Changes to an antibody Fv against a Bacillus DNA-packaging protein

The site on this Bacillus DNA-packaging protein posed a problem of mixed chemistry. Its helices and loops were rich in carboxylates, with a few basic residues and small nonpolar patches among them. A binder had to cover those patches while leaving the nearby charges either paired or in water. All structures and binding outcomes here were predicted by computation, and none was measured.

Target sequence: MKISLDEAKQYLRIDGSEDDDILTSFIVAAEEYLKDAGVTNTQAERYKIAVMILVTEWYENRGVSRVSDKASYSLQSLILQLR

Starting Fv: VH: EVQLVQSGAEVKKPGESLKISCKGSGYNFTTANIGWVRQMPGKGLEWMGIIALKFDIARYSPSFQGQVTISADKSITTAYLQWSSLKASDTAMYYCARFLYKGGELTLYWGQGTLVTVSS VL: DIVMTQTPLSSPVTLGQPASISCRSSQSLLDSGGNNRLSWLQQRPGQPPRLLIYKVSNRASGVPDRFSGSGAGTDFTLKISRVEAEDVGVYYCMQSLYFPLTFGGGTKVEIK

Folding the sequences together gives this model.
């Protein structure tokens, strides 16, 4: 199961569409990041959570270049479970 | 006005490399998402992959992973599709498409297509 | 990936008569906001595809009202009330709920 733009907007509580292009870019980037990190189980609900951790981090920090230490710990746990 | 202008038709031999282009205008190219679609002769549309230009990250459909490279040069607002070694089965029409969500609706803006002919 | 299945493969139609094209998805296209993310594309001979209908039943700008769409969940229909010569081409359904986007196999509409 993959993340739609609608699901990301609902999770982030975004009502407008002015950020739709950048949110789509974050979803593309997040799924590729998880693939590169060895995630193979994309059908689990926890996969959606992992994608949303990345999208939230990047949306709030205005870039893909950084994952906070707190997000990194949560994300690492999810990645191990999804391998 | 959103416009996508693709490079001209190509006639190649098996084993040759090729890079075709898709130049965009009328929008902020640096935050765009550009996709590539293959249409084999007499066949339907096949999604090849997408590039998120903000991050210079491409994702591919499974059947195209490792078969092509999607890239971009933001300084000239151009996306690329490239093969390191063409096969006769790569003979097809290739379209680029810009994804735009406007008012929560997906809109696709299409390039005019690039015909690639690979003959032995 | 969501598999999209179209029928018929070919629809030869007498000028001025209706045409009907069916599309079935391998899973529901209903999003969390209550919208079915199903579009129809038209590809005239020698041209790139163009958006015809989005969200099942909404005509894109400049699309004549003889084109209508219906359906929900996994079953969708495109109808042309009276086929004109300019309607010749291939029609594709497309789902936009999840990436990668996926297309139906296409339905060729032609004048017999």
């Amino acid at each position: 199961m993959k993340i739609s733009l609608d699901e990301a907007k609902q999770y982030l509580r975004i009502d407008g569409s002015e950020d739709d292009d950048i949110l789509t870019s974050f979803i593309v980037a997040a799924e590729e990041y998880l693939k590169d990190a060895g995630v193979t189980n994309t059908q689990a609900e926890r996969y959606k959570i992992a994608v949303m951790i990345l999208v939230t981090e990047w949306y709030e920090n205005r870039g893909v270049s950084r994952v906070s230490d707190k997000a990194s710990y949560s994300l690492q746990s999810l990645i191990l479970q999804l391998r | 006005e959103v416009q996508l202008v693709q490079s001209g038709a190509e006639v190649k031999k098996p084993g040759e490399s090729l890079k075709i282009s898709c130049k965009g205008s009328g929008y902020n190219f640096t935050t765009a998402n550009i996709g590539w679609v293959r249409q084999m002769p007499g066949k339907g549309l096949e999604w090849m992959g997408i590039i998120a230009l903000k991050f210079d990250i491409a994702r591919y459909s499974p059947s195209f992973q490792g078969q092509v490279t999607i890239s971009a040069d933001k300084s000239i607002t151009t996306a690329y599709l490239q093969w390191s070694s063409l096969k006769a089965s790569d003979t097809a029409m290739y379209y680029c498409a810009r994804f735009l969500y406007k008012g929560g609706e997906l809109t696709l803006y299409w390039g005019q297509g690039t015909l690639v002919t690979v003959s032995s | 990936d969501i598999v999209m299945t179209q029928t018929p493969l070919s629809s030869p139609v007498t000028l001025g008569q209706p045409a009907s094209i069916s599309c079935r998805s391998s899973q529901s296209l209903l999003d969390s906001g209550g919208n079915n993310r199903l579009s129809w594309l038209q590809q005239r001979p020698g041209q790139p595809p163009r958006l015809l209908i989005y969200k099942v039943s909404n005509r894109a700008s400049g699309v004549p009202d003889r084109f209508s769409g219906s359906g929900a969940g996994t079953d969708f229909t495109l109808k042309i009330s009276r086929v004109e010569a300019e309607d010749v081409g291939v029609y594709y359904c497309m789902q936009s709920l999840y990436f990668p986007l996926t297309f139906g196999g296409g339905t060729k509409v032609e004048i017999k």

Residues are numbered sequentially along each chain, and binder residues are marked VH or VL. Each mutant was compared with the parent sequence, meaning the best design up to that point.

Mutant 1. VL Tyr98Asn ranked far worse. The CDR-L3 tyrosine had lain against target Lys2, Ile3, Ser4 and Glu7 and hydrogen-bonded to Glu7. The mutant could not be placed reliably on the target, perhaps because asparagine was too small to cover this N-terminal stretch.

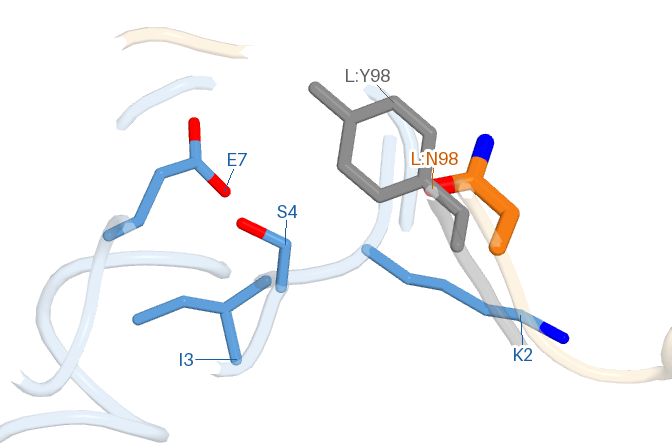
VL Tyr98Asn, with the old side chain in gray, the new one in orange, and target Lys2, Ile3, Ser4 and Glu7 in blue. Dashes in these pictures mark polar contacts in a single prediction; only those that persist from model to model count as bonds in the text.

Mutant 2. With VH Asn33Gly, predicted affinity fell. This CDR-H1 asparagine had hydrogen-bonded to target Ser25 and the backbone of Asp21 while resting on Thr24. Glycine had no side chain to do that work, which may explain why no dependable binding mode emerged.

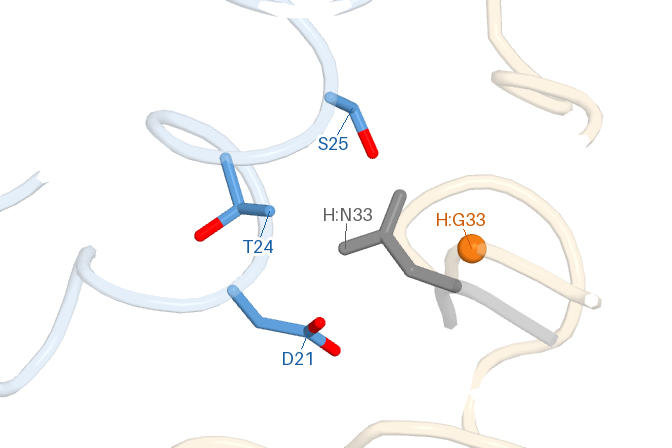
VH Asn33Gly beside target Asp21, Thr24 and Ser25.

Mutant 3. VH Arg59Ile + VH Lys102Thr was much less likely to bind, by the model, and its placement was uncertain. The CDR-H2 arginine had formed a salt bridge with target Glu32, hydrogen-bonded to the Glu31 backbone and touched Val28. The lysine had only grazed target Ser17, so losing the arginine seemed the likelier cause, though the changes were not separated.

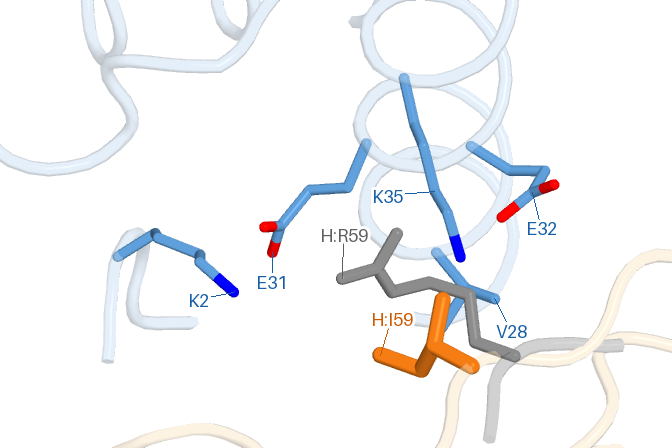
VH Arg59Ile near target Val28, Glu31 and Glu32.

Mutant 4. VH Phe55Met + VL Gly33Arg was a better predicted binder and became the parent sequence. In CDR-H2, methionine kept the ring's contacts with target Ser25, Phe26 and Ala29, and reached Trp58 instead of Val64. In CDR-L1, where glycine had hardly met the target, arginine formed a salt bridge with target Asp6 and a hydrogen bond to the Ile14 backbone, despite lying near Lys9. VH Asn33 also settled against target Ser25. Either change could have supplied the gain.

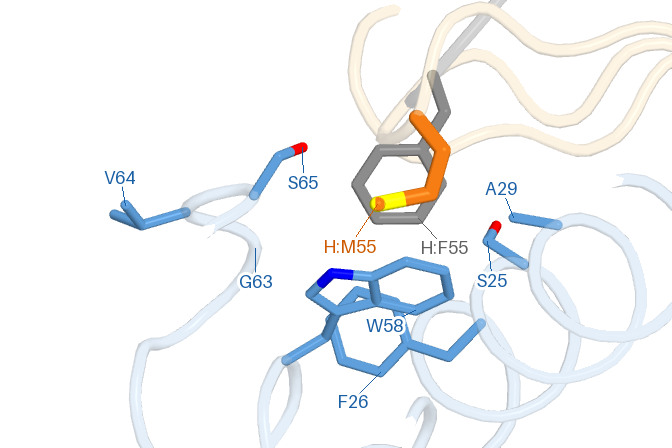
VH Phe55Met among target Ser25, Phe26, Ala29, Trp58 and Val64.

Mutant 5. VH Ala32Ser + VH Arg59Tyr ranked worse. Tyrosine lay against target Met1, Glu31 and Glu32 but could not replace the salt bridges that arginine had made with both glutamates in this parent. The serine gave up only a marginal contact with target Ser25, so the missing charge was the more plausible cause.

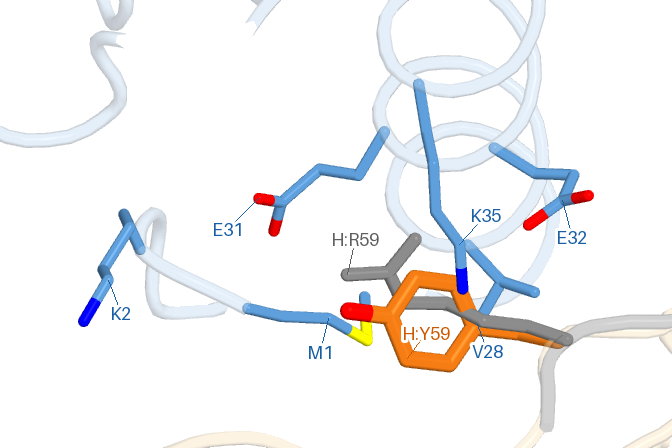
VH Arg59Tyr with target Met1, Glu31 and Glu32.

Mutant 6. VH Tyr101Phe + VL Phe99Leu left predicted affinity about the same and was not kept. The CDR-H3 phenylalanine stayed on target Leu5 and Asp20 but lost the Thr24 contact and a main-chain hydrogen bond to Asp21. The leucine traded target Val28 for packing and a backbone hydrogen bond with Met1, while VH Asn33 eased away from target Ser25. Gains and losses may have cancelled.

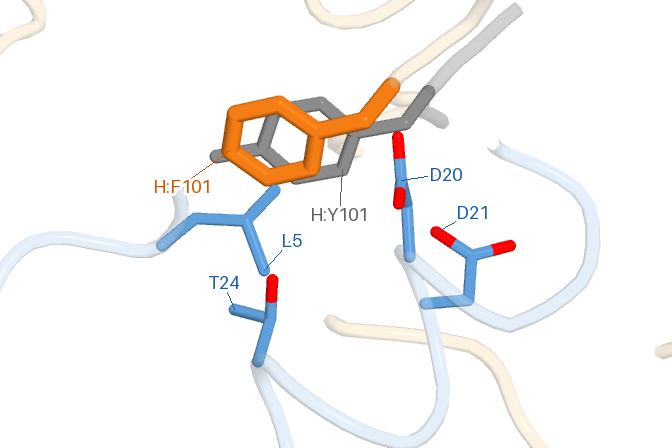
VH Tyr101Phe against target Leu5, Asp20, Asp21 and Thr24.

Mutant 7. VH Asn33Gln + VH Phe99Tyr was a poorer predicted binder, with no trustworthy complex to inspect. Glutamine kept the amide, but its extra methylene may have misaligned the hydrogen bonds to target Asp21 and Ser25. The phenylalanine had only skimmed target Asp21, although a cost from the added hydroxyl could not be excluded.

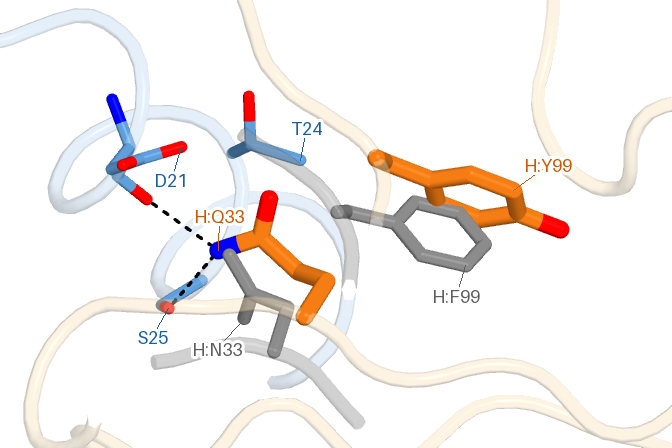
VH Asn33Gln + VH Phe99Tyr near target Asp21, Thr24 and Ser25.

Mutant 8. For VH Ala58Lys + VL Tyr98Leu, predicted affinity fell sharply and the binding geometry was unresolved. The alanine had scarcely reached target Glu32, whereas the tyrosine had covered Lys2, Ile3 and Ser4. As in mutant 1, removing the ring probably mattered, though the new lysine may have contributed.

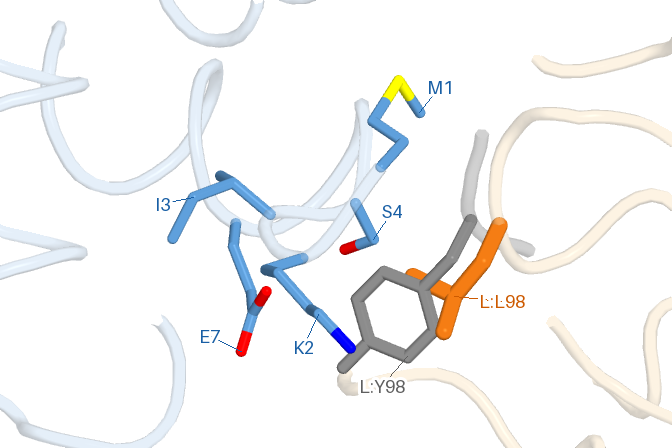
VL Tyr98Leu alongside target Lys2, Ile3 and Ser4.

Mutant 9. VH Met55Tyr + VL Arg33Asp ranked far worse and gave no convincing arrangement on the target. Aspartate put a negative charge where arginine had paired with target Asp6, making repulsion plausible. Tyrosine may also have fitted poorly in the methionine's place by target Phe26 and Trp58.

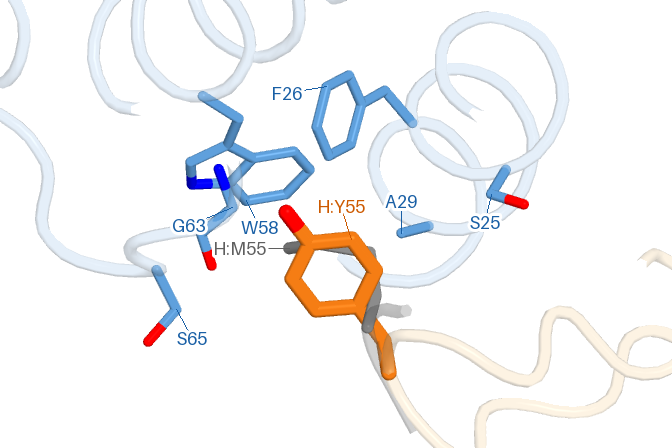
VH Met55Tyr among target Ser25, Phe26, Ala29 and Trp58.

Mutant 10. By the model, VH Arg59Ile + VL Tyr98Asp was far less likely to bind. The changes removed both the partner of target Glu31 and Glu32 and the ring over Lys2, Ile3 and Ser4. No reliable structure resulted, and the cost could not be divided between them.

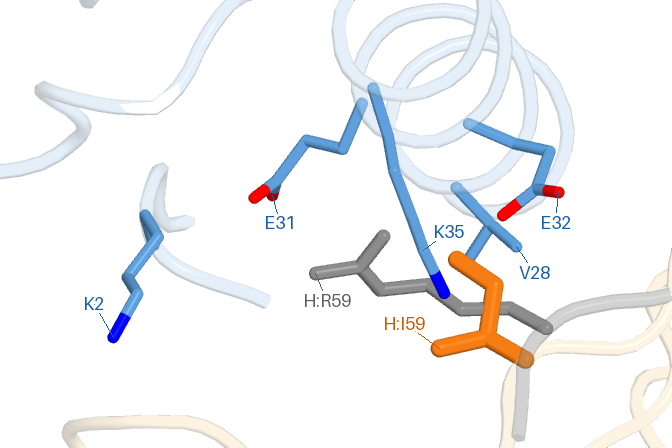
VH Arg59Ile with target Lys2, Val28, Glu31 and Glu32.

Mutant 11. VH Tyr101Phe + VH Gly104Ala ranked about level with the parent sequence, which was retained. The phenylalanine held only target Leu5, and the alanine made no lasting contact where glycine had brushed Ser17 and Asp20. New hydrogen bonds from the VH Gly103 backbone to those two target residues may have compensated.

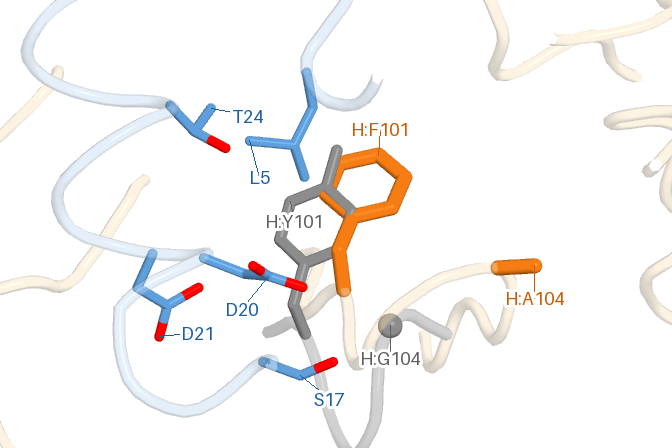
VH Tyr101Phe + VH Gly104Ala near target Leu5, Ser17 and Asp20.

Mutant 12. With VH Ile57Thr, predicted affinity rose, and the change was carried forward. Both side chains touched target Ala29 and Glu32, so the contacts did not explain the gain. A smaller, more polar residue may have been easier to accommodate beside a carboxylate.

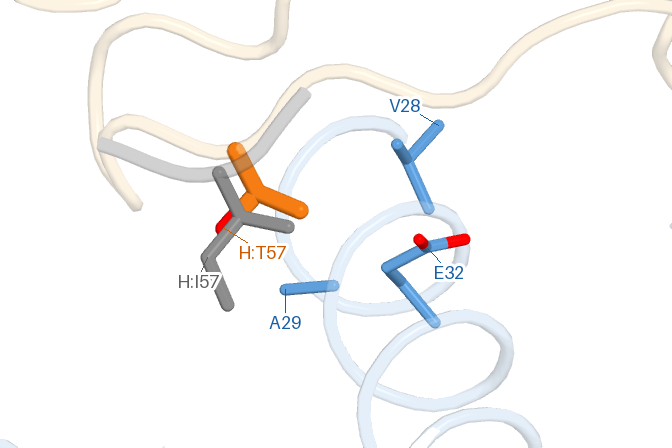
VH Ile57Thr beside target Val28, Ala29 and Glu32.

Mutant 13. VH Lys54Arg + VH Met55Phe made a poorer predicted binder. Arginine exchanged the lysine's packing on target Phe26 for a hydrogen bond to the Arg62 backbone. Phenylalanine met the same target residues as methionine, and VL Tyr98 gained contact with target Glu7. These shifts did not clearly account for the decline or point to either change.

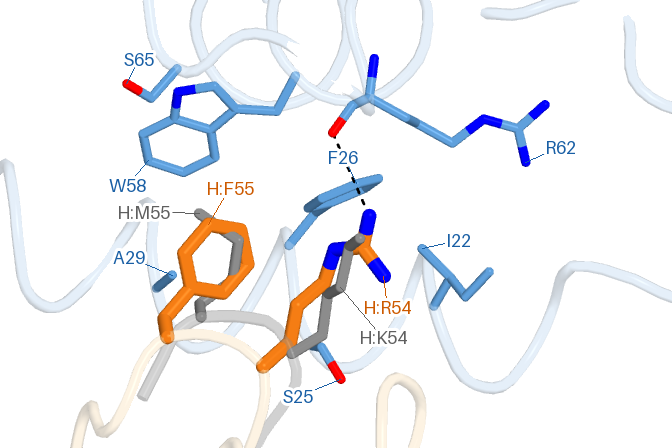
VH Lys54Arg + VH Met55Phe with target Phe26, Ala29, Trp58 and Arg62.

Mutant 14. VL Arg33Lys was about as likely to bind, by the model, and arginine stayed. Lysine made no persistent contact, giving up the salt bridge to target Asp6 and the hydrogen bond to the Ile14 backbone. Those specific bonds therefore seemed dispensable, although a nearby positive charge may still have helped.

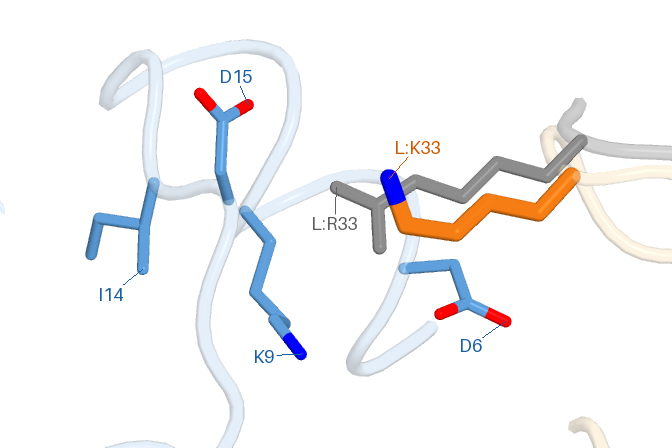
VL Arg33Lys near target Asp6, Lys9, Ile14 and Asp15.

Mutant 15. VH Leu100Lys + VL Phe99Asn ranked better and became the parent sequence. Leucine had barely reached target Asp21, whereas lysine formed a salt bridge with it as VH Arg98 lost its own. Asparagine gave up the phenylalanine's contacts with target Met1 and Thr24 for only glancing ones, and VL Asp1 gained a salt bridge with target Lys2. Improved charge pairing was a plausible explanation, but neither change was tested alone.

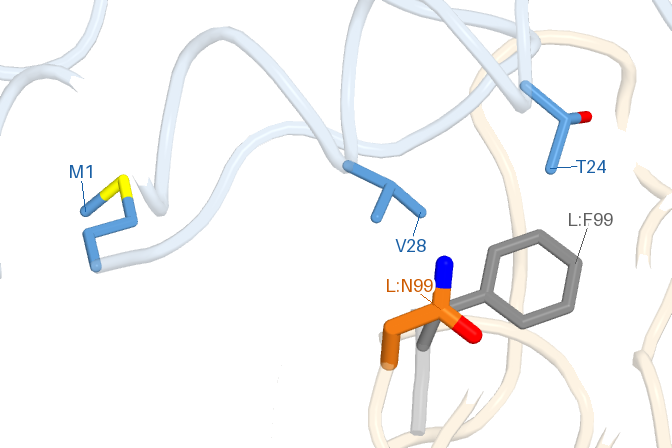
VL Phe99Asn with target Met1, Thr24 and Val28.

Mutant 16. VH Arg59Tyr made predicted affinity fall steeply. Tyrosine still touched target Glu32, but the salt bridge there and the packing on Glu31 disappeared, as did the pairing of VL Asp1 with target Lys2. This single change supported the inference from mutants 3, 5 and 10 that the arginine mattered, probably through its charge.

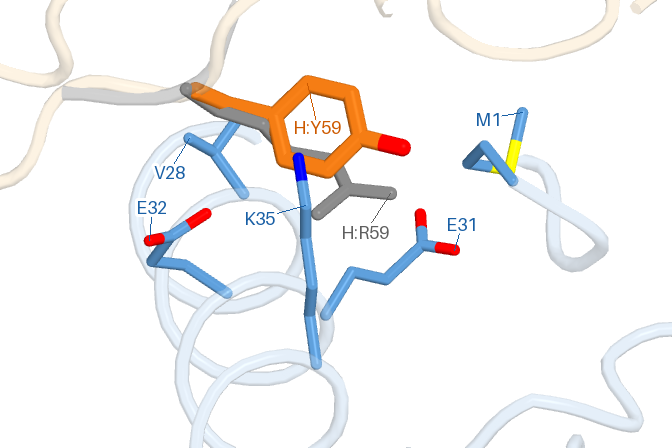
VH Arg59Tyr beside target Glu31, Glu32 and Lys35.

The best design was mutant 15, which carried VH Phe55Met + VH Ile57Thr + VH Leu100Lys + VL Gly33Arg + VL Phe99Asn. It was a far better predicted binder than the starting Fv, and its interface was modelled with moderate confidence.

Final Fv: VH: EVQLVQSGAEVKKPGESLKISCKGSGYNFTTANIGWVRQMPGKGLEWMGIIALKMDTARYSPSFQGQVTISADKSITTAYLQWSSLKASDTAMYYCARFKYKGGELTLYWGQGTLVTVSS VL: DIVMTQTPLSSPVTLGQPASISCRSSQSLLDSRGNNRLSWLQQRPGQPPRLLIYKVSNRASGVPDRFSGSGAGTDFTLKISRVEAEDVGVYYCMQSLYNPLTFGGGTKVEIK

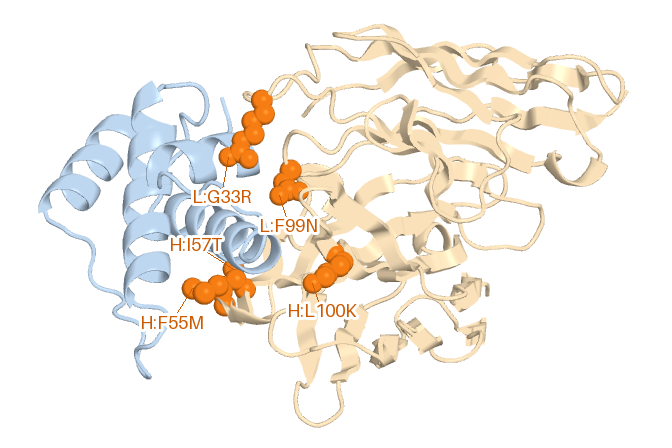
The whole final complex, with the target in pale blue, the binder in pale orange and the side chains that differ from the start as orange spheres.

The predictions favored a binder built on three positions: arginine at VH 59 facing target Glu31 and Glu32, a tyrosine ring at VL 98 across target Lys2 to Ser4, and a short amide at VH 33 bonding to target Asp21 and Ser25. Around them, threonine was preferred to isoleucine at VH 57, and either tyrosine or phenylalanine appeared acceptable at VH 101 over target Leu5. Paired changes gave less direct support to flexible methionine at VH 55 by target Phe26 and Trp58, positive residues at VL 33 and VH 100 near target Asp6 and Asp21, and asparagine at VL 99. The predictions argued against neutral residues at VH 59, removing the ring at VL 98, and removing or lengthening the side chain at VH 33. Tyrosine at VH 55 combined with an acid at VL 33 was also strongly disfavored.